# Reading a nanobody interface on an ArsR/SmtB transcription factor

The target, an ArsR/SmtB family transcription factor from Fibrella forsythiae, possibly a single domain of it: MPYQPTSTFEQAAYLLKGIAHPLRMQILKLLEQTPGLSVTDLMDRLQAEQSLVSHHLTRMRRKGLVVAEREGKNAYYSLSDQRFVTIIDLILDSRQLKALLGKAARGLAT

The starting nanobody: EVQLVESGGGVVQPGGSLRLSCVASRIDIGIKVMAWYRQTPGNQRDWLATIISDKKKIYADSVKGRFTVSRDNAKNTVYLQMNSLRPEDTALYYCRDASLDYWGQGTLVTVSS

Predicted complex (target, then binder):
Amino acid sequence: MPYQPTSTFEQAAYLLKGIAHPLRMQILKLLEQTPGLSVTDLMDRLQAEQSLVSHHLTRMRRKGLVVAEREGKNAYYSLSDQRFVTIIDLILDSRQLKALLGKAARGLAT
Amino acid sequence: EVQLVESGGGVVQPGGSLRLSCVASRIDIGIKVMAWYRQTPGNQRDWLATIISDKKKIYADSVKGRFTVSRDNAKNTVYLQMNSLRPEDTALYYCRDASLDYWGQGTLVTVSS
């Protein structure tokens, strides 16, 4: 393996922090389904403002979670690694998340 | 409301060719990112190809070199040309506008001897 001056877990946490946001997880799921989406495609699917979507895409690209290719004036995004979505799917299928969603659906006591 | 109608599926022998069509209404496919998928029973839909523009197209490794995506903006139609078909290409095929959360009925392709 190449030289690793920082701990493996510090580098793994860095990548996980790039995933850990509701909008970023949704973007990654959409890019798994369809590689080559523009900011406008993502805005429409997420019903989100351009500046917000662009902000999160820039953060994910800087961390290497997505790649961008230019065509004319637009950038088109794809996943760098499908395994980032596998992590999201494992969390989505977990007992702990299902329990949290069950509590939220029951609402709050008066 | 947007409608996407896939057609051109059928039964073909291994090594054969088919061209699938996707006719769109109420969207202009010439300004949209369009994509093709397929699904076998018991499995999730697999992405096959994305057409971003006439000159920028992306393919899954499993179909690269055998399938070609294209469009005819005057007919508002996206095509999937499938060559060198194999039995494992047997599936229900769908087209999609990448910006919409919508799936049509699809068109069935069966590759068998």

The target's site combines helical residues (Gln33, Asp41, Asp44, Arg45, Leu46), loop residues (Thr34, Pro35, Gly36, Leu37, Gln47) and strand residues (Glu69, Glu71, Tyr76, Ser78). All structures and changes in binding here are computational predictions, and none has been checked by measurement.

Every swap is in the nanobody, which is numbered sequentially rather than by an antibody scheme. Each variant is compared with the parent sequence, meaning the best design so far. At the start, that sequence cannot be placed reliably on the target.

## CDR2 and the target's strands

Swapping lysine 56 to leucine, in CDR2, is predicted to boost binding greatly. The nanobody now takes a defined position, with Leu56 just brushing the target's Glu69 and Glu71. Charge alone would favor lysine beside these acids, and such light contacts do not explain the gain. Leu56 enters the parent sequence.

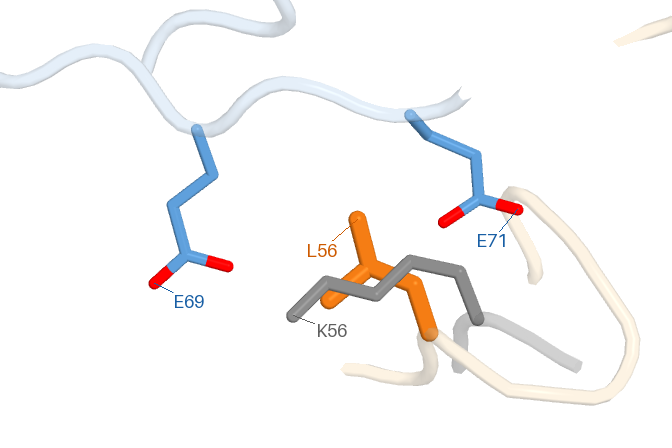
Lysine 56 to leucine near Glu69 and Glu71, with the old side chain in gray, the new one in orange and target residues in blue. Dashes in these pictures mark polar contacts in a single prediction; the text goes by what most predictions agree on, which may be fewer bonds.

## CDR3 at the helix, CDR2 alongside

With alanine 98 to aspartate, in CDR3, predicted binding is sharply reduced. Ala98 grazes the target's Thr34, Leu37 and Arg45, whereas the variant has no dependable placement. Aspartate is larger and costly to strip of water, so it may fit poorly in this partly nonpolar spot.

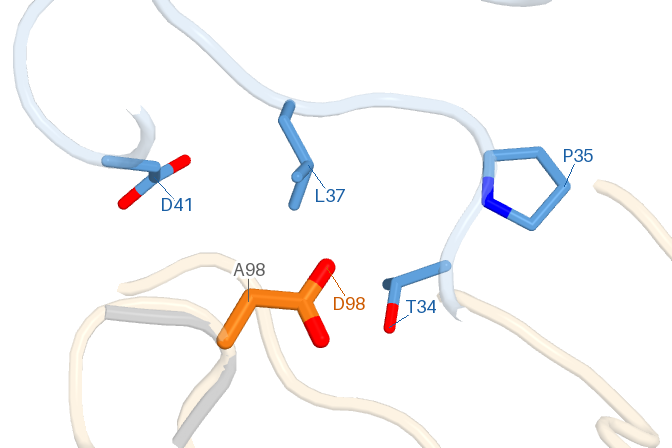
Alanine 98 to aspartate, laid onto the parent's pose, with target Thr34, Pro35, Leu37 and Asp41.

The next variant combines isoleucine 52 to phenylalanine in CDR2 with arginine 96 to aspartate and serine 99 to lysine in CDR3, and is a far poorer predicted binder. In the parent, Ile52 rests against target Gly36, Glu71 and Tyr76, and Ser99 skims Asp41, Asp44 and Arg45. Arg96 hydrogen-bonds to target Gln33 despite the like charge of Arg45 nearby. The new charges look complementary on paper, yet no clear binding mode survives, and no single swap can be blamed.

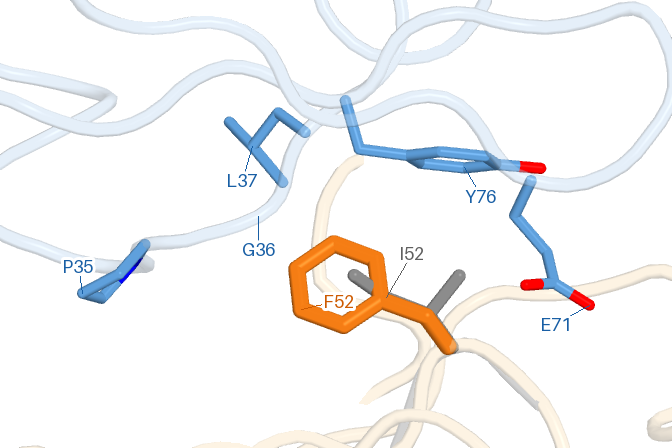
Isoleucine 52 to phenylalanine, laid onto the parent's pose, with target Gly36, Glu71 and Tyr76.

Aspartate 101 to tyrosine, also in CDR3, underperforms badly in silico. Asp101 has only a glancing contact with target Arg45, yet with tyrosine the whole placement becomes uncertain. That contact is too slight to explain the loss.

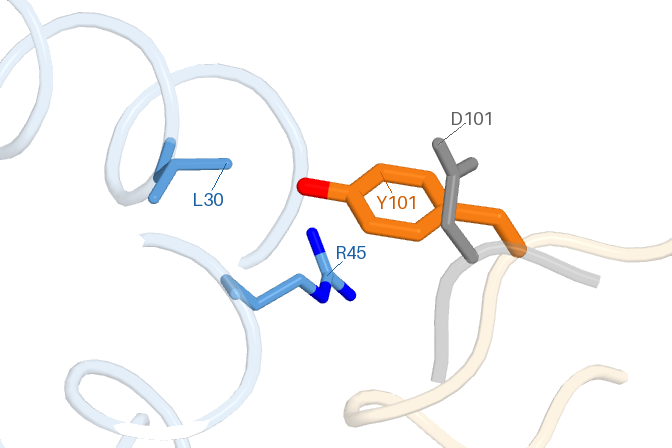
Aspartate 101 to tyrosine, with target Leu30 and Arg45.

Together, serine 53 to aspartate in CDR2, serine 99 to phenylalanine and leucine 100 to isoleucine in CDR3 are predicted to diminish binding severely. The parent's Ser53 lies against target Glu71 and hydrogen-bonds to it, while Ser99 and Leu100 meet the helix only lightly. The variant finds no settled position. Aspartate would replace a hydrogen-bond donor with a charge that repels Glu71, a plausible cause, though the other swaps may contribute.

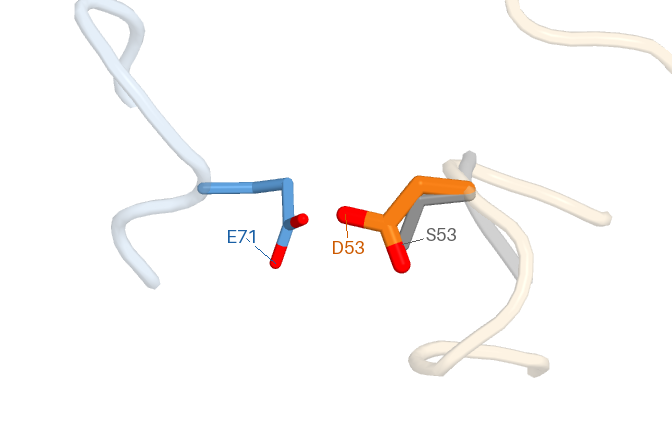
Serine 53 to aspartate, laid onto the parent's pose, with target Glu71.

Alanine 98 to glycine gives a better predicted binder. The light contacts shift from target Thr34, Leu37 and Arg45 to Leu37, Asp41 and Arg45. The gain comes even though the nanobody's Asp97 now approaches the like charge of Asp41. Losing the methyl group may give CDR3 room or flexibility to settle, since Ser99 now lies against target Asp41 and Asp44. The parent sequence now carries Leu56 and Gly98.

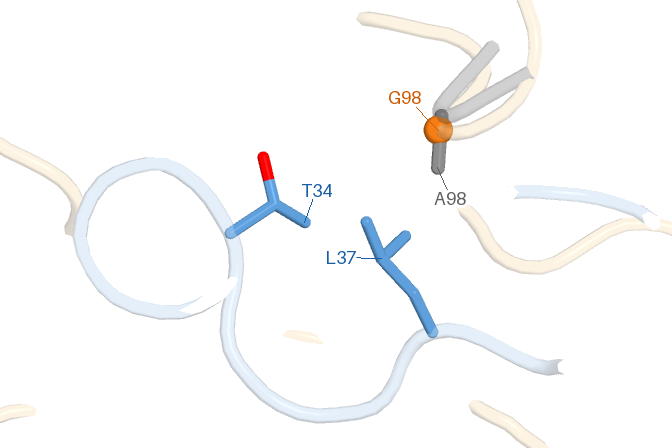
Alanine 98 to glycine, with target Thr34 and Leu37.

Predicted binding is greatly reduced by leucine 56 to isoleucine, glycine 98 to tyrosine and serine 99 to threonine together. In the parent, Leu56 leans on target Glu69, and Gly98 and Ser99 sit by the helix. The variant cannot be positioned with confidence. Tyrosine adds by far the most bulk, but the branching of isoleucine and threonine near the backbone could also matter.

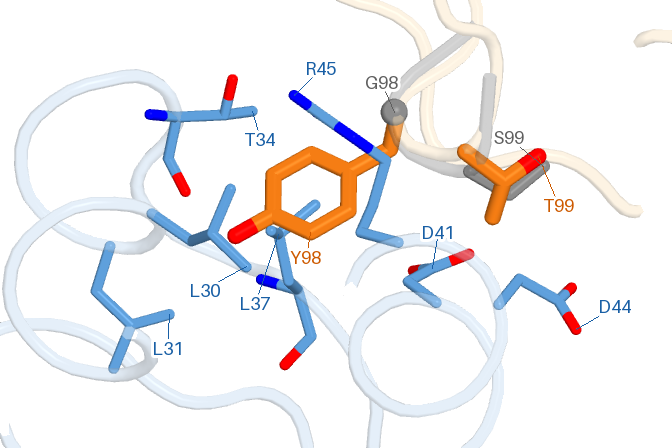
Glycine 98 to tyrosine and serine 99 to threonine, laid onto the parent's pose, with target Leu37, Asp41, Asp44 and Arg45.

A variant with leucine 56 to lysine, isoleucine 58 to phenylalanine in CDR2 and serine 99 to valine underperforms by a wide margin in silico. It has no reliable placement, whereas the parent's Ile58 grazes target Pro35, Gly36 and Ser78. Restoring Lys56 undoes the earlier gain and may be enough to account for this. Valine also puts a nonpolar group where serine meets target Asp41 and Asp44.

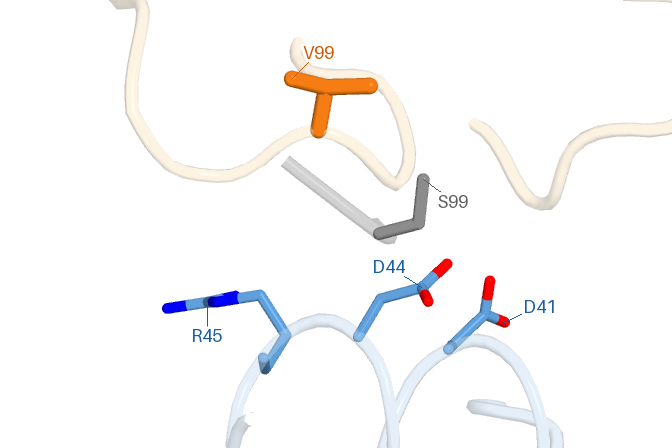
Serine 99 to valine, laid onto the parent's pose, with target Asp41, Asp44 and Arg45.

Aspartate 101 to arginine is predicted to diminish binding steeply. Where aspartate only brushes target Arg45, arginine lies along it and hydrogen-bonds to its backbone, but brings positive charges close together. Elsewhere, Arg96 loses its hydrogen bond to target Gln33, and Ser99 comes away from Asp41. The local gain appears to be paid for by the rest of the loop.

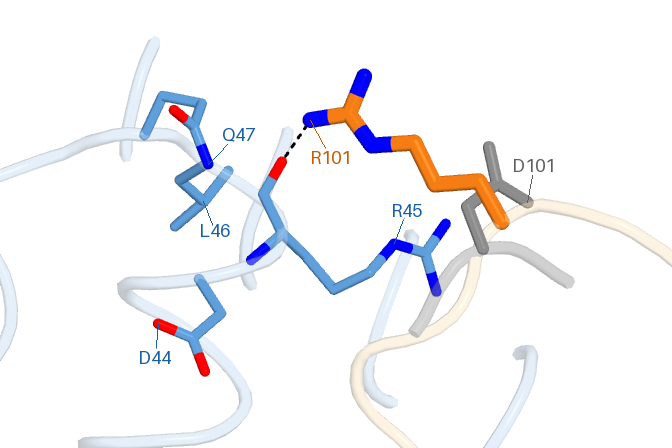
Aspartate 101 to arginine, with target Asp44, Arg45, Leu46 and Gln47.

Combining leucine 56 to phenylalanine, serine 99 to threonine and leucine 100 to phenylalanine yields a much poorer predicted binder. The parent's contacts with target Glu69, Asp41, Asp44 and Arg45 give way to an unresolved arrangement. All three side chains grow, so crowding is possible, but its source is not isolated.

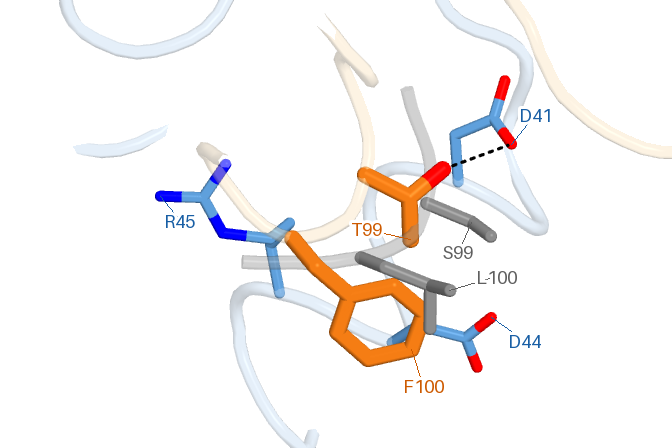
Serine 99 to threonine and leucine 100 to phenylalanine, with target Asp41, Asp44 and Arg45.

## CDR2 along the loop and strands

With isoleucine 58 to proline, predicted binding is reduced. Isoleucine's light touch on target Pro35, Gly36 and Ser78 disappears, and proline keeps no lasting contact. Ile52 also loses its packing against target Glu71, suggesting that proline's constrained backbone disturbs more of CDR2.

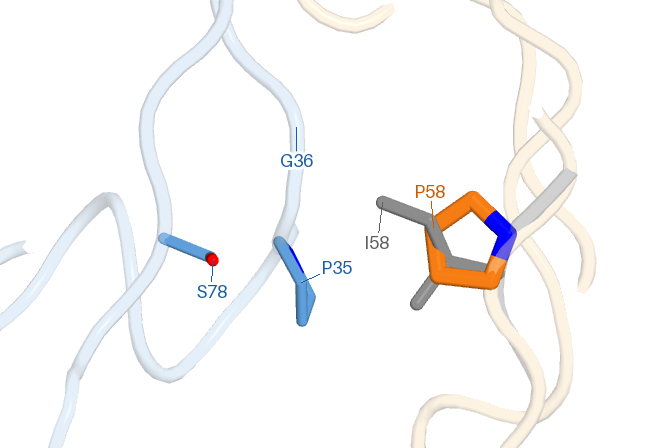
Isoleucine 58 to proline, with target Pro35, Gly36 and Ser78.

Leucine 56 to tyrosine underperforms in silico. Leucine rests on target Glu69, while tyrosine covers both Glu69 and Glu71. Wider contact is therefore no guarantee of improvement, and the contacts leave the preference for leucine unexplained.

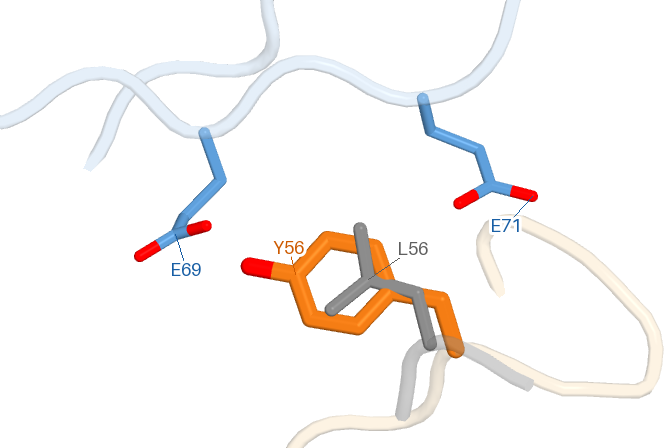
Leucine 56 to tyrosine, with target Glu69 and Glu71.

## The helix and the Pro35 loop

Glycine 98 to lysine is predicted to diminish binding drastically. Glycine sits lightly by target Leu37, Asp41 and Arg45, and lysine leaves the complex without a trustworthy arrangement. Both charges have now fared badly here, and glycine beats alanine, which points to limited space.

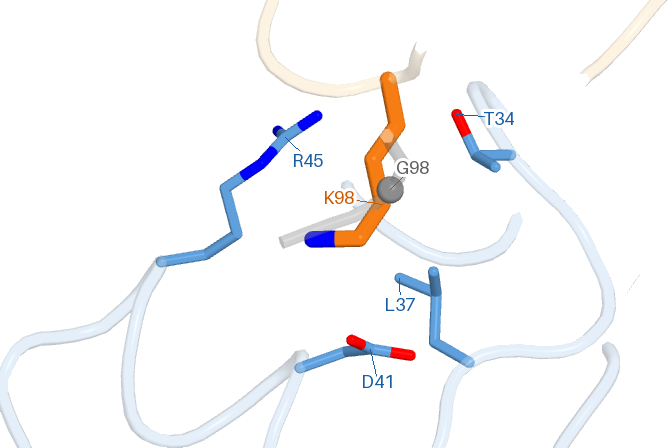
Glycine 98 to lysine, with target Thr34, Leu37, Asp41 and Arg45.

Serine 53 to asparagine, leucine 56 to tyrosine and glycine 98 to tyrosine together make a far poorer predicted binder. No firm placement remains, and so the serine's hydrogen bond to target Glu71 is no longer seen. Tyr56 is already unfavorable alone, and a ring at 98 probably adds crowding. The asparagine's share is unknown.

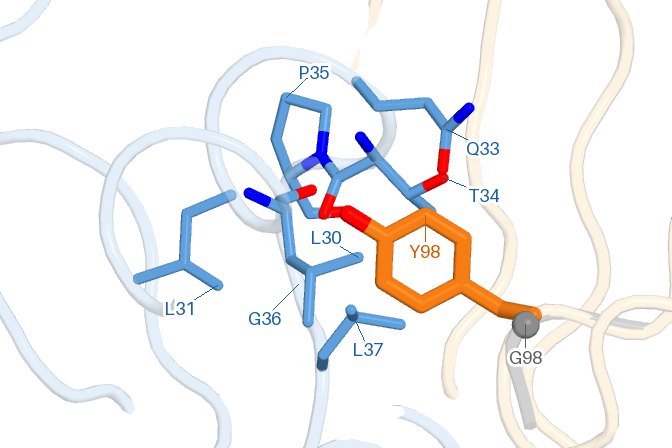
Glycine 98 to tyrosine, laid onto the parent's pose, with target Gln33, Thr34, Pro35 and Leu37.

A variant with isoleucine 58 to leucine, leucine 100 to serine and aspartate 101 to arginine outperforms the parent sequence in silico. Leu58 settles against target Pro35, which isoleucine only grazes, and Ser100 keeps leucine's faint contact with Arg45. Arg101 again lies along target Arg45 and bonds to its backbone, now without the close approach of their charges. Ser99 loses its contact with target Asp41, and Asp97 escapes that residue's like charge, while Arg96 keeps its bond to Gln33.

Since Arg101 alone is strongly unfavorable, one or both companion swaps must change the balance. Perhaps the smaller Ser100 lets the loop accommodate it. All three swaps are carried forward.

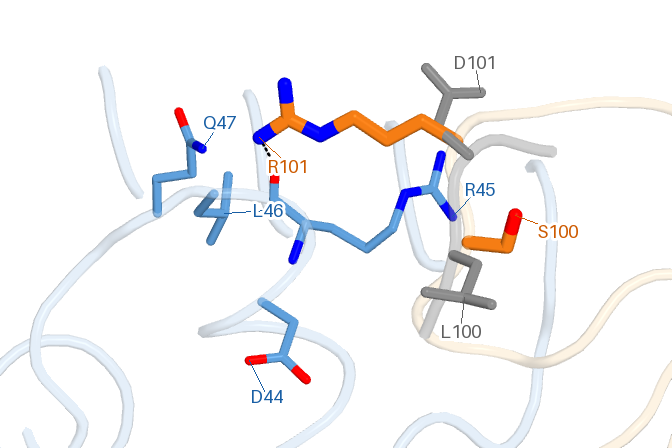
Aspartate 101 to arginine and leucine 100 to serine, with target Asp44, Arg45, Leu46 and Gln47.

With threonine 50 to methionine, in CDR2, predicted binding is heavily reduced. Threonine hydrogen-bonds to the backbone of target Pro35, and the variant lacks a credible placement. Methionine is longer and has no hydroxyl, so it probably both removes that bond and crowds the loop.

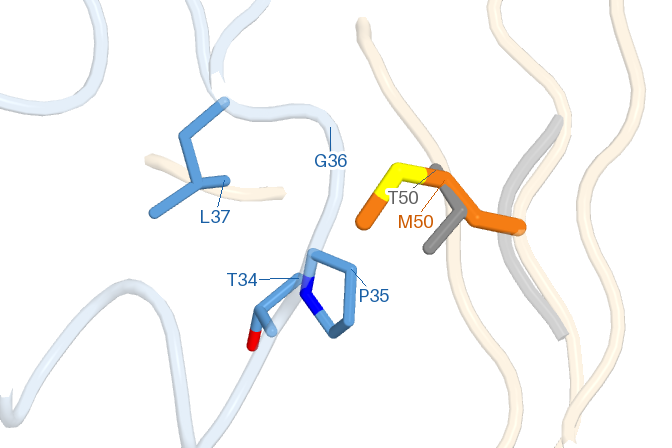
Threonine 50 to methionine, laid onto the parent's pose, with target Thr34, Pro35, Gly36 and Leu37.

## The assembled interface

The best design carries Leu56, Leu58, Gly98, Ser100 and Arg101. It is a far better predicted binder than the starting nanobody, and its interface is modelled with confidence.

Its sequence: EVQLVESGGGVVQPGGSLRLSCVASRIDIGIKVMAWYRQTPGNQRDWLATIISDKLKLYADSVKGRFTVSRDNAKNTVYLQMNSLRPEDTALYYCRDGSSRYWGQGTLVTVSS

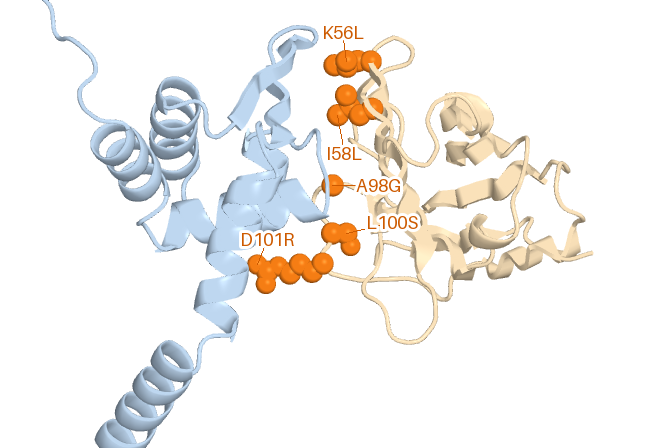
The final complex, with the target in pale blue, the nanobody in pale orange and side chains that differ from the start as orange spheres.

At the target's loop, the predictions favor hydrogen-bond donors surrounded by nonpolar side chains. The nanobody's Thr50 bonds to the Pro35 backbone and framework Tyr37 to Thr34, while framework Trp47 and Leu58 rest on Pro35. Toward the strands, Ile52 covers target Gly36, Glu71 and Tyr76, Val33 of CDR1 meets Tyr76, and Ser53 bonds to Glu71. Leucine is the preferred residue at nanobody position 56. Tyr37, Trp47 and Val33 are never varied, so their roles rest on the model's contacts alone.

At the helix, the predictions favor glycine at nanobody position 98, with Arg96 bonding to target Gln33 and a small, polar Ser99 against Asp44. Ile52, Ser53, Arg96 and Ser99 change only in combinations, so their requirements are less certain. Arg101 on target Arg45 is favored only in the company of Leu58 and Ser100.

The predictions disfavor methionine at nanobody position 50, lysine or tyrosine at 56, proline at 58, long or charged side chains at 98, and tyrosine or a lone arginine swap at 101. Although the site is rich in acids, they favor close fit and preserved hydrogen bonds over simply adding positive charge.